Scientist: This target is a 4'-phosphopantetheinyl transferase domain-containing protein from Streptomycetaceae, and the binder is an 87-residue minibinder. Enzymes of this family transfer the phosphopantetheine arm of coenzyme A onto carrier proteins. Here are the two chains.
Target: MPDGVVHASVRLGDAEVHTLLGEIPRDPDLSLLTSTERAAAARMTPVRRAEFAFGRSLLRRAAALVLHRPVRELTPAEDTDGGPPRFAQAPGLGTSVSHSGGMAAVAVCVGASVGIDVEPVTVPQAATLRRWASYPSYRGLAELEGTEQAQRFTRTWTVQEACAKAVGEGLAARPWQIPVESGRDQGAWGAVRWMRLDSRQDLALAVATAPAGAHDREYSW
Starting binder: MELELRIHVSRSSAIDIAAALGRNFLRRARRADPKVRARLEISFSDGDKFVIAIDGNDVTFSRSASIDVGAERIERAARRLFEAARR

Co-folded model of the target and the binder:
Amino acid sequence: MPDGVVHASVRLGDAEVHTLLGEIPRDPDLSLLTSTERAAAARMTPVRRAEFAFGRSLLRRAAALVLHRPVRELTPAEDTDGGPPRFAQAPGLGTSVSHSGGMAAVAVCVGASVGIDVEPVTVPQAATLRRWASYPSYRGLAELEGTEQAQRFTRTWTVQEACAKAVGEGLAARPWQIPVESGRDQGAWGAVRWMRLDSRQDLALAVATAPAGAHDREYSW
Amino acid sequence: MELELRIHVSRSSAIDIAAALGRNFLRRARRADPKVRARLEISFSDGDKFVIAIDGNDVTFSRSASIDVGAERIERAARRLFEAARR
């Protein structure tokens, strides 16, 4: 386990979620990357390469913890439809990766889909505040100022993103419409369960679970 | 309501991060339900761990192994977290 990585496990409904959180190193260890992953990383900027390499390494370590398998036996593969990284060795393992603000967070969950999102707390632009003021989850945001407004906005969005990732729909989930009660530290959206796991005032972190198979609900329309 | 958070850190230098996460977890659990039963476990790679449990207003502290002389920061952080949970 790399220095400074924090492992947390928490129960969300009937699902046990395991998370790893850490600072992205300037010179990440590439030893856990496959030849395919190294080829992909070679086409990235140094900053993006560090994010990619560290995120993939953390995800592989998280999977190893819950599967009781050697780290080097686990090779993530991406879905052809752009979904979350999956492991061929553990098709029932939910996975999610997020990196922002120099931080990387991963989540794994046996038998459920999982989403994780990490975001630095930032002051929203005025145009963003106007656009989102009409959505229920952001009611009262315009009446706040400074750090409190930034925290409220970023925490709400981070929960919505985690929930959207948990159901595997990305922007199709319209995350801004997901009902998150402002000021809550945990909650539900239908069968989705979510919780905040942040430790710092300047960083939002949330995790969410959805029942197994939610990701595979594609319709032939 | 019942909640559990387990935090593992690889070395004592990460204890402040783990303590902050643990404090937030316990405070938020109590805020959500004054009669909550919540368990916080923080463990270290050397095998030491400590547990803080809340059952309504009752707060308990335990640890599973003796901490060597170099672990005074860990013990101090754990004691502060326990005292904060009792308020």
């Amino acid at each position: 386990m790399p220095d400074g990585v924090v492992h947390a496990s928490v129960r969300l409904g009937d699902a046990e979620v395991h998370t790893l959180l850490g600072e992205i190193p300037r010179d990440p260890d590439l030893s856990l990357l496959t030849s395919t992953e190294r080829a992909a990383a070679a086409r990235m900027t140094p900053v993006r390469r560090a994010e990619f390499a560290f995120g993939r390494s953390l995800l592989r370590r998280a999977a190893a913890l819950v599967l009781h398998r050697p780290v080097r036996e686990l090779t993530p593969a991406e879905d052809t439809d752009g979904g979350p990284p999956r492991f061929a060795q553990a098709p029932g393992l939910g996975t999610s990766v997020s990196h922002s603000g120099g931080m990387a967070a991963v989540a794994v969950c046996v038998g459920a889909s999982v989403g994780i999102d990490v975001e630095p707390v930032t002051v929203p632009q005025a145009a963003t505040l106007r656009r989102w003021a009409s959505y229920p989850s952001y009611r009262g945001l315009a009446e706040l100022e400074g750090t409190e407004q930034a925290q409220r906005f970023t925490r709400t969005w981070t929960v919505q993103e985690a929930c959207a990732k948990a159901v595997g729909e990305g922007l199709a989930a319209r995350p801004w419409q997901i009902p998150v009660e402002s000021g809550r530290d945990q909650g539900a959206w239908g069968a989705v369960r979510w919780m905040r796991l942040d430790s710092r005032q300047d960083l939002a972190l949330a995790v969410a679970t959805a029942p197994a198979g939610a990701h595979d609900r594609e319709y032939s329309w | 309501m019942e909640l559990e958070l387990r935090i593992h850190v690889s070395r004592s230098s990460a204890i402040d991060i783990a303590a902050a996460l643990g404090r937030n977890f316990l405070r938020r659990a109590r805020r959500a339900d004054p009669k909550v039963r919540a368990r916080l476990e923080i463990s270290f790679s050397d095998g030491d761990k400590f547990v803080i449990a809340i059952d309504g207003n009752d707060v308990t502290f335990s640890r599973s192994a003796s901490i060597d002389v170099g672990a005074e920061r860990i013990e101090r952080a754990a004691r502060r977290l326990f005292e904060a949970a009792r308020r």
What makes this site a chemical problem?

Colleague: It asks for several things at once. An exposed target strand, Val6 to Arg11, offers backbone groups that want hydrogen-bonding partners. Beside it lie greasy side chains such as Val6 and Leu197. Around them sit acidic Asp3, Asp185 and Asp198, with basic Arg196 close by, so a charge that suits one neighbour may repel another. The starting binder lays a strand, including Arg6 and His8, along the target strand, and sets its first helix across Val6, Leu197 and the charged loops. No laboratory measurements were used: the structures and the effects on binding are all computational predictions.

Scientist: Trial 1 puts asparagine in place of the binder's Arg6, in that first strand. Would that be considered an affinity-maturing change?

Colleague: No, it is predicted to erode affinity severely, so the starting design remains the reference. Arg6 pairs with target Ser9 through its backbone. With Asn6, the model no longer settles on a reliable placement. Asparagine also has a backbone, so the lost pairing doesn't explain itself; losing a long, positive side chain may matter.

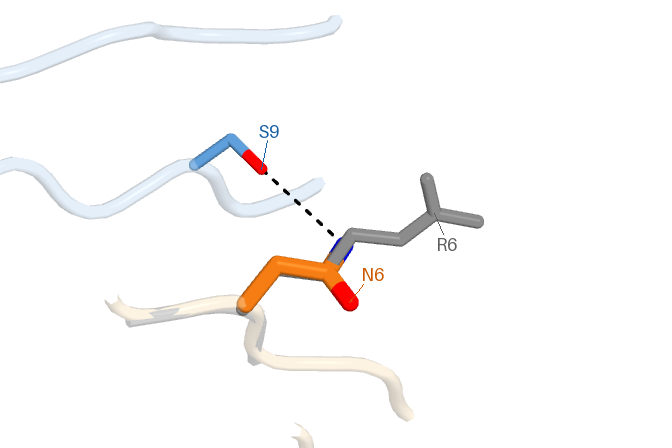
Asparagine in place of the binder's Arg6, near target Ser9; the old side chain is gray, the new one orange and the target blue. In every panel, a dashed line is a polar contact in that particular model; the text goes by what most predictions agree on, which may be fewer bonds.

Scientist: Trial 2 combines glutamate in place of Ser13, glycine in place of Ala14 and isoleucine in place of Leu21. Is binding to the target preserved, improved, or reduced?

Colleague: Reduced, and by a large predicted margin; the reference stands. Ser13 and Ala14, in the loop before the helix, have no steady target contact, while Leu21, on the helix, packs against target Leu197. The triple variant has no dependable modelled interface, and the trial can't say which mutation is responsible.

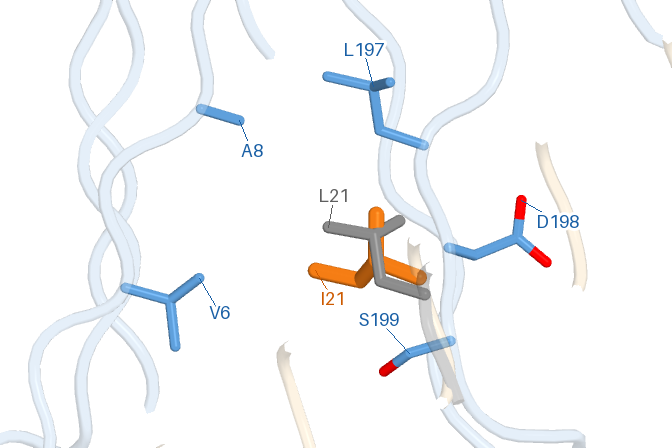
Isoleucine in place of the binder's Leu21, with target Val6, Ala8, Leu197, Asp198 and Ser199.

Scientist: Trial 3 brings arginine in place of Glu4, isoleucine in place of Arg6 and proline in place of Ala20. Were the binder to carry all three, how would it fare relative to the running best?

Colleague: Likely far worse than the reference, which is kept. Glu4 only grazes Ser9, Val10 and Arg11, Arg6 supplies the backbone pairing to Ser9, and Ala20 lightly meets Ser199 from the helix. None of these contacts can be traced with confidence afterwards. Proline often disrupts helices, which may contribute, but the mutations aren't separated.

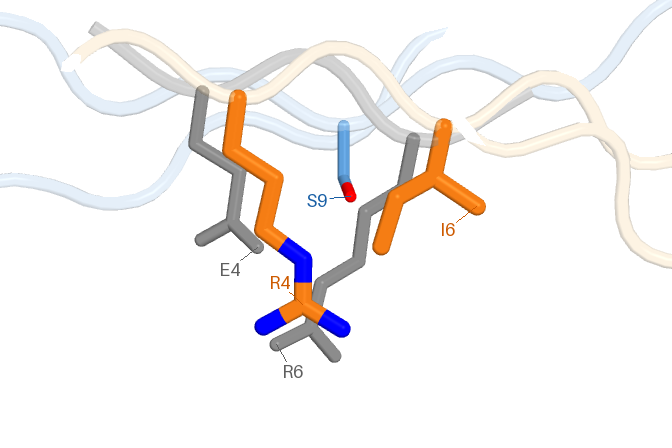
Isoleucine in place of Arg6 and arginine in place of Glu4, laid onto the earlier design's pose, with target Ser9.

Scientist: Trial 4 has valine in place of Ile7, arginine in place of Ala20 and tryptophan in place of Arg28. Is binding gained or reduced?

Colleague: Reduced, with a large predicted loss, and the reference doesn't change. Ile7 lightly touches Val6, His7 and Ala8. Arg28, on the helix, forms salt bridges with Asp185 and Asp198, though it also sits near the like-charged Arg196. Tryptophan can't replace those salt bridges, a possible factor, but the other two mutations could equally be to blame.

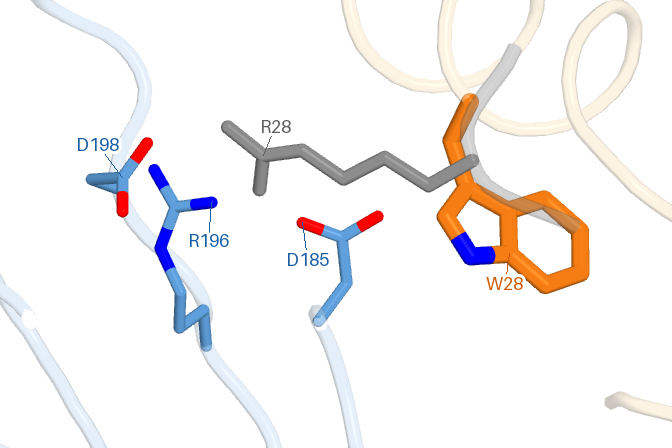
Tryptophan in place of the binder's Arg28, laid onto the earlier design's pose, with target Asp185, Arg196 and Asp198.

Scientist: Trial 5 places methionine in place of Leu5, phenylalanine in place of Arg6 and tyrosine in place of Asn24. Would this variant hurt the binder's grip on the target?

Colleague: Yes, it is predicted to weaken binding greatly, so the reference is retained. Leu5 makes slight contact with Ala8, Ser9, Val10 and Leu197, and Asn24 reaches from the helix to hydrogen-bond the backbone of Asp198. The model finds no trustworthy arrangement for the new trio. Tyrosine is much bulkier than asparagine and may fit poorly, though Phe6 is just as open to suspicion.

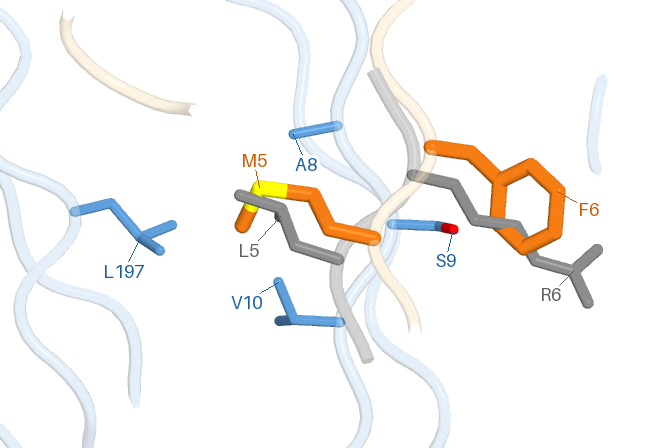
Phenylalanine in place of Arg6 and methionine in place of Leu5, with target Ala8, Ser9, Val10 and Leu197.

Scientist: Trial 6 is a single mutation at the chain's start, valine in place of Met1. Is it a gain-of-affinity substitution?

Colleague: No, it is predicted to reduce affinity sharply, and the reference stays put. Met1 does no more than brush target Gln186, and the variant has no well-defined modelled pose. So small a contact doesn't explain so large a drop.

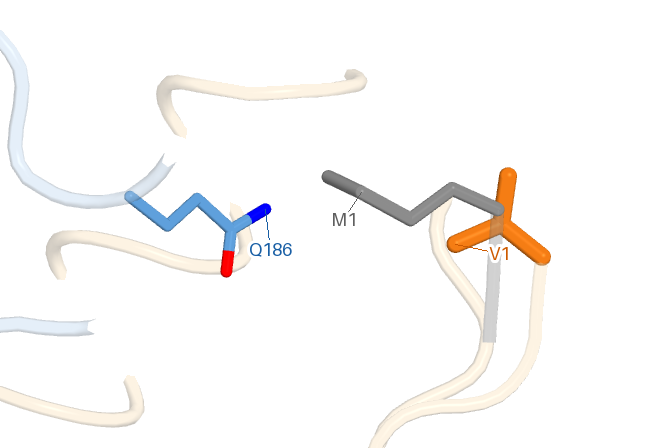
Valine in place of the binder's Met1, near target Gln186.

Scientist: Trial 7 joins tyrosine in place of Ile7, leucine in place of His8 and lysine in place of Arg28. Would that be considered affinity-maturing?

Colleague: No, affinity is predicted to fall steeply; the reference holds. His8 pairs with target His7 through its backbone and also packs against it, while Arg28 bridges Asp185 and Asp198. Lysine keeps the positive charge, yet the combined variant can't be placed reliably. Lost charge at 28 therefore can't be the cause here, and the contacts don't single out another.

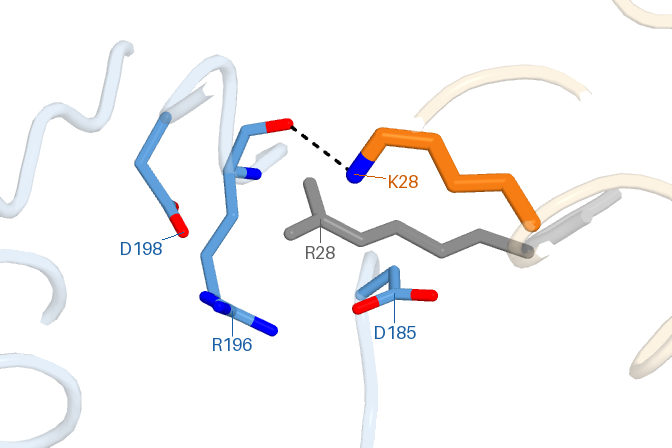
Lysine in place of the binder's Arg28, with target Asp185, Arg196 and Asp198.

Scientist: Trial 8 has lysine in place of Arg11, phenylalanine in place of Ile17 and tyrosine in place of Asn24. Is binding preserved, improved, or reduced?

Colleague: Reduced, again by a wide predicted margin, and the reference is unchanged. Arg11, in the loop, packs on Asp3 and forms a salt bridge with it; Ile17, early in the helix, packs on Val6. No firm interface is modelled after the changes. The larger rings at 17 and 24 may crowd the surface, but neither was tested alone.

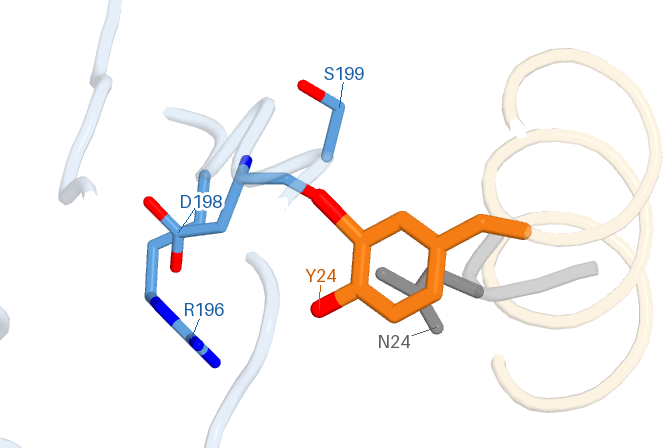
Tyrosine in place of the binder's Asn24, with target Arg196, Asp198 and Ser199.

Scientist: Trial 9 isolates isoleucine in place of the binder's Leu21. How would it fare against the reference?

Colleague: Likely far worse, so leucine stays in the reference. Leu21 packs on target Leu197, and with Ile21 the predicted placement becomes unreliable. The two side chains are equally greasy and equal in size, so the likelier issue is shape: isoleucine branches nearer the backbone. This single mutation is enough to cause a large predicted loss.

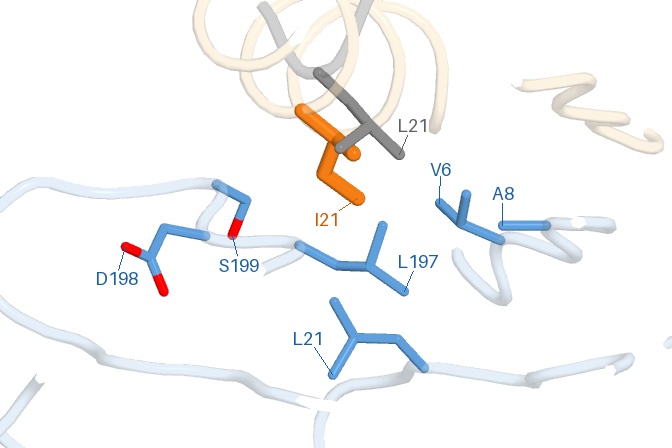
Isoleucine in place of the binder's Leu21, with target Val6, Ala8, Leu21, Leu197, Asp198 and Ser199.

Scientist: Trial 10 tests serine in place of Arg11 by itself. Is binding gained or reduced?

Colleague: Reduced, with a large predicted penalty, and the reference remains. Arg11 packs on and pairs its charge with Asp3. Serine is short and neutral, so it can't form that salt bridge, a plausible reason for the loss. The model gives no solid pose from which to read replacement contacts.

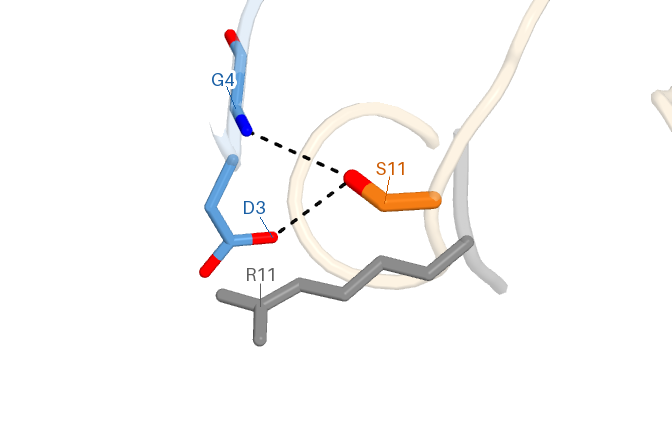
Serine in place of the binder's Arg11, with target Asp3 and Gly4.

Scientist: Trial 11 combines methionine in place of Leu5, glycine in place of Ala14 and leucine in place of Ile17. Would this variant hurt the binder's grip?

Colleague: No, it is predicted to improve it, and this triple variant becomes the new reference. Met5 now packs on Val10, where Leu5 made only slight contact. Gly14 lightly meets Gly4 and Val6, and Leu17 keeps Val6 while adding the target's own Leu21. Nearby, Ala18 gains packing on Val6, and Arg28 gains packing on Asp198 and a hydrogen bond to the backbone of Arg196; His8 loses its packing on His7. Wider greasy contact probably helps, but the credit can't be divided.

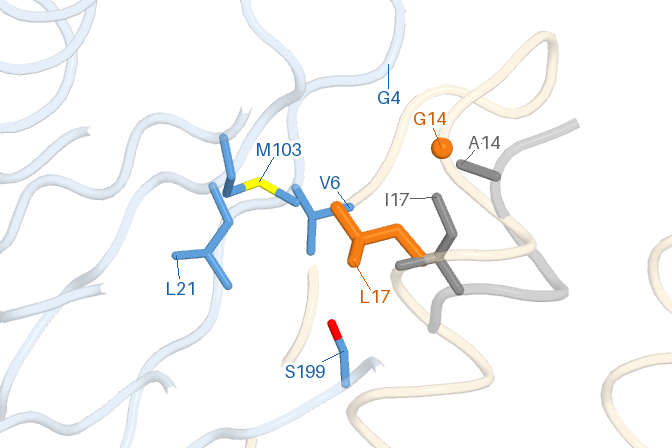
Leucine in place of Ile17 and glycine in place of Ala14, with target Gly4, Val6, Leu21, Met103 and Ser199.

Scientist: Trial 12 builds on that with aspartate in place of Glu4, proline in place of Met5 and leucine in place of Arg28. Is it a gain-of-affinity combination?

Colleague: No, it is predicted to reduce affinity heavily, so the trial 11 design stays the reference. Met5's packing on Val10 and Arg28's salt bridges with Asp185 and Asp198 have no confidently modelled successors. Proline fits poorly within a paired strand and is a reasonable suspect, but the trial doesn't isolate it.

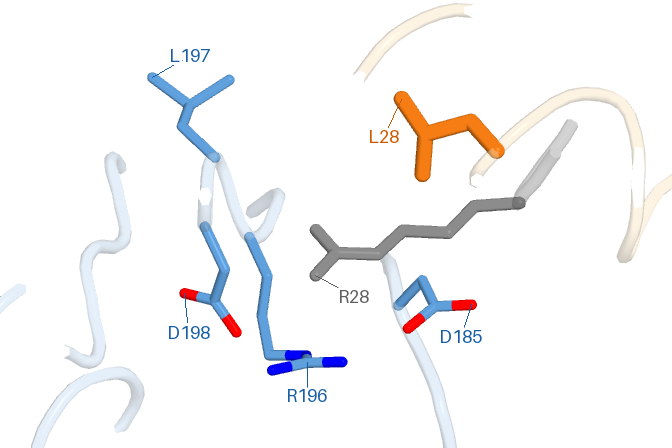
Leucine in place of the binder's Arg28, laid onto the earlier design's pose, with target Asp185, Arg196, Leu197 and Asp198.

Scientist: Trial 13 tries glutamate in place of Ser13 alone. Would that mature affinity?

Colleague: No, it is predicted to erode it, plainly but not drastically; serine is kept in the reference. There, Ser13 hydrogen-bonds to Asp3 and to the backbone of Gly4. Glu13 packs on Asp3 instead, setting two negative charges close together, and that repulsion probably costs binding. Farther away, Arg28 loses its salt bridge with Asp185 and its packing on Asp198.

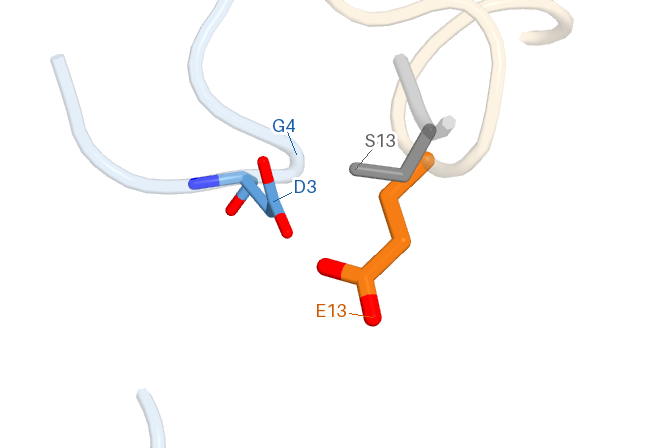
Glutamate in place of the binder's Ser13, with target Asp3 and Gly4.

Scientist: Trial 14 puts arginine in place of Asn24. Is binding preserved, improved, or reduced?

Colleague: Reduced, by a large predicted amount, and the reference keeps asparagine. Asn24 hydrogen-bonds to the backbone of Asp198, and that contact can't be recovered with any certainty in the variant. Arginine is much larger and brings a positive charge towards a region holding Arg196, so crowding or repulsion may be involved.

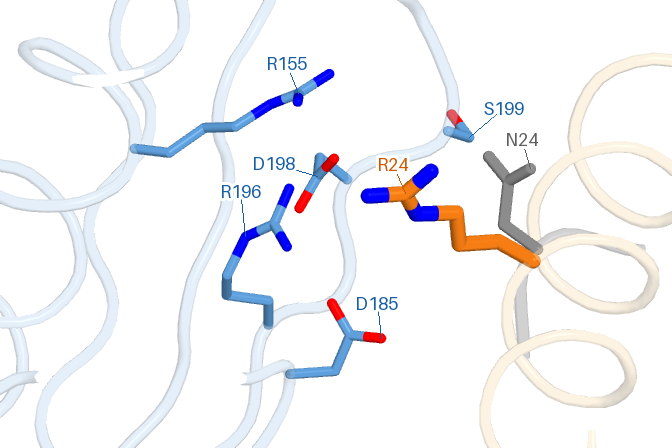
Arginine in place of the binder's Asn24, with target Arg155, Asp185, Arg196, Asp198 and Ser199.

Scientist: Trial 15 joins arginine in place of Glu4, lysine in place of Met5 and alanine in place of Leu21. How would it fare relative to the running best?

Colleague: Likely far worse than the reference, which carries on unchanged. Binder Leu21 now packs on target Leu21, Leu197 and Ser199, while Met5 covers Val10. Alanine is too small to fill leucine's space, and lysine puts a charge where a greasy side chain sat. Either could contribute, but with no secure pose the loss can't be apportioned.

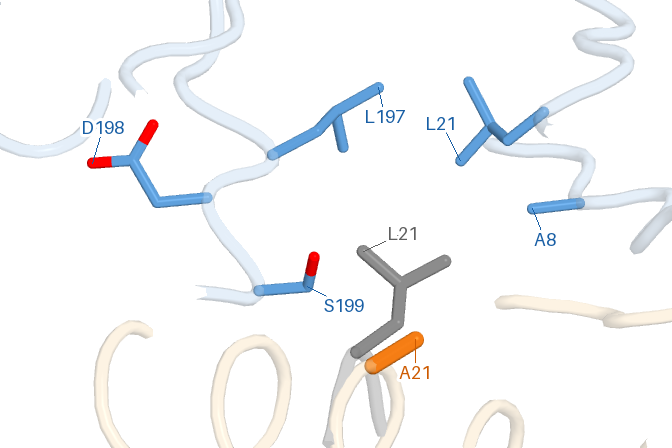
Alanine in place of the binder's Leu21, laid onto the earlier design's pose, with target Ala8, Leu21, Leu197, Asp198 and Ser199.

Scientist: Trial 16 changes only Arg28, to isoleucine. Is binding gained or reduced?

Colleague: Gained, according to the prediction, and Ile28 enters the new reference. That is striking, because Arg28's salt bridges with Asp185 and Asp198 and its hydrogen bond to the backbone of Arg196 all disappear. Ile28 keeps packing on Asp185, and Asn24 now packs on Asp198. One likely benefit is removing a positive charge from beside Arg196, although the binder's Arg27 now comes near that same residue.

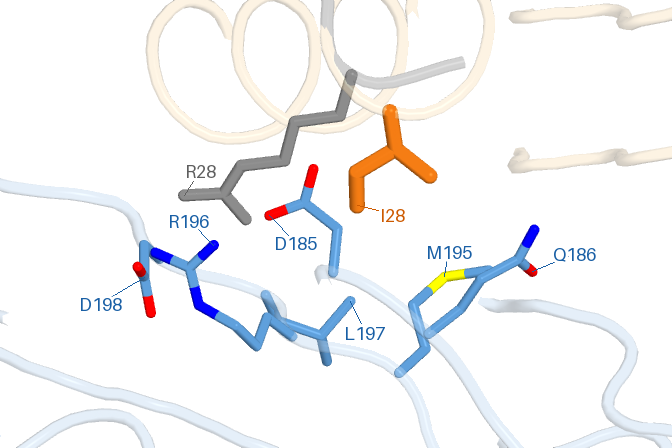
Isoleucine in place of the binder's Arg28, with target Asp185, Gln186, Met195, Arg196, Leu197 and Asp198.

Scientist: Trial 17 adds proline in place of Ser10, glycine in place of Ala20 and threonine in place of Asn24. Would this variant hurt the grip?

Colleague: No, binding is predicted to improve, and all three mutations join the reference. Pro10 packs on Asp3, where Ser10 had no steady contact. Gly20 gives up Ala20's packing on Ser199 for a light touch on Asp198 and Ser199. Thr24 packs on Arg196 and hydrogen-bonds to the backbone of Asp198; Asn24 had packed on Asp198 and bonded to the backbone of Arg196. Leu17 also gains Arg200, and Ile28 gains Gln186. The added packing may outweigh what Gly20 loses, but the shares are unknown.

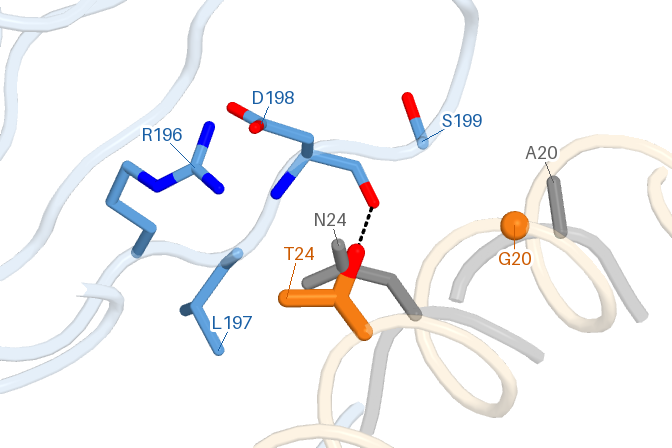
Threonine in place of Asn24 and glycine in place of Ala20, with target Arg196, Leu197, Asp198 and Ser199.

Scientist: Trial 18 puts methionine in place of Ile28. Is it a gain-of-affinity substitution?

Colleague: No, it is predicted to reduce affinity, a plain loss, so isoleucine stays. Both side chains pack on Asp185, Gln186 and Met195, so the contacts don't explain the difference.

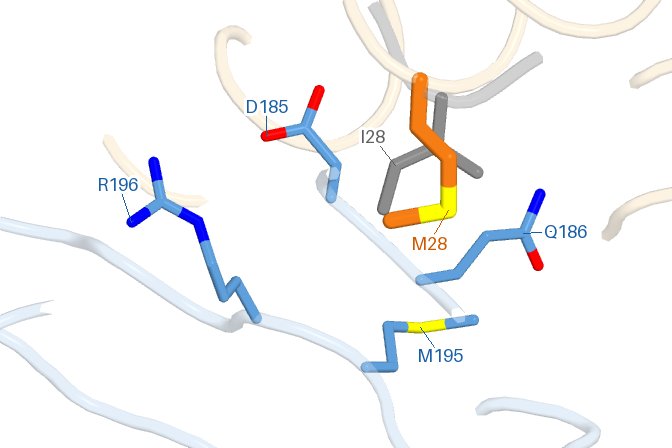
Methionine in place of the binder's Ile28, with target Asp185, Gln186, Met195 and Arg196.

Scientist: Which design is the overall best, then?

Colleague: The one from trial 17, predicted to bind far better than the starting design. It carries Met5, Pro10, Gly14, Leu17, Gly20, Thr24 and Ile28.
Best design: MELEMRIHVPRSSGIDLAAGLGRTFLRIARRADPKVRARLEISFSDGDKFVIAIDGNDVTFSRSASIDVGAERIERAARRLFEAARR

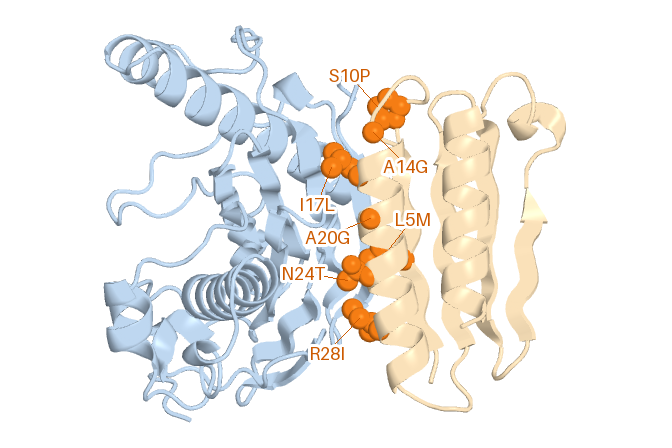
The whole final complex, with the target pale blue, the binder pale orange and the side chains that differ from the start shown as orange spheres.

Scientist: What does this target want from a binder?

Colleague: The predictions favor a strand that pairs with the target's exposed one, through the backbones of Arg6 with Ser9 and His8 with His7. Arginine is worth keeping at 6: asparagine alone fails badly, isoleucine and phenylalanine fail in company, and in the final model Arg6 also forms a salt bridge with Glu16. At 5, methionine covers Val10.

Near Asp3, they favor small polar groups at Ser12 and Ser13, which both hydrogen-bond to it, and they disfavor an added negative charge at 13. Pro10 packs there too, within a successful group. Replacing Arg11 with serine costs a great deal, though Arg11 has no listed contact in the final interface.

On the helix, leucine suits 17, reaching Val6, Met103, Ser199 and Arg200, and 21, against Leu197 and Ser199. Isoleucine at 21 is a poor swap even alone. Position 24 appears to want something small and polar: threonine belongs to a winning group, while arginine alone fails. At 28, isoleucine beats both arginine and methionine in direct comparisons; tryptophan, lysine and leucine appear only in failed combinations, so their own effects stay open. Arg27 and Arg31 supply the positive charge that Asp185 accepts.

Avoid, then, bulk or extra positive charge at 24, negative charge beside Asp3, and casual changes to Met1, whose importance the contacts leave unexplained.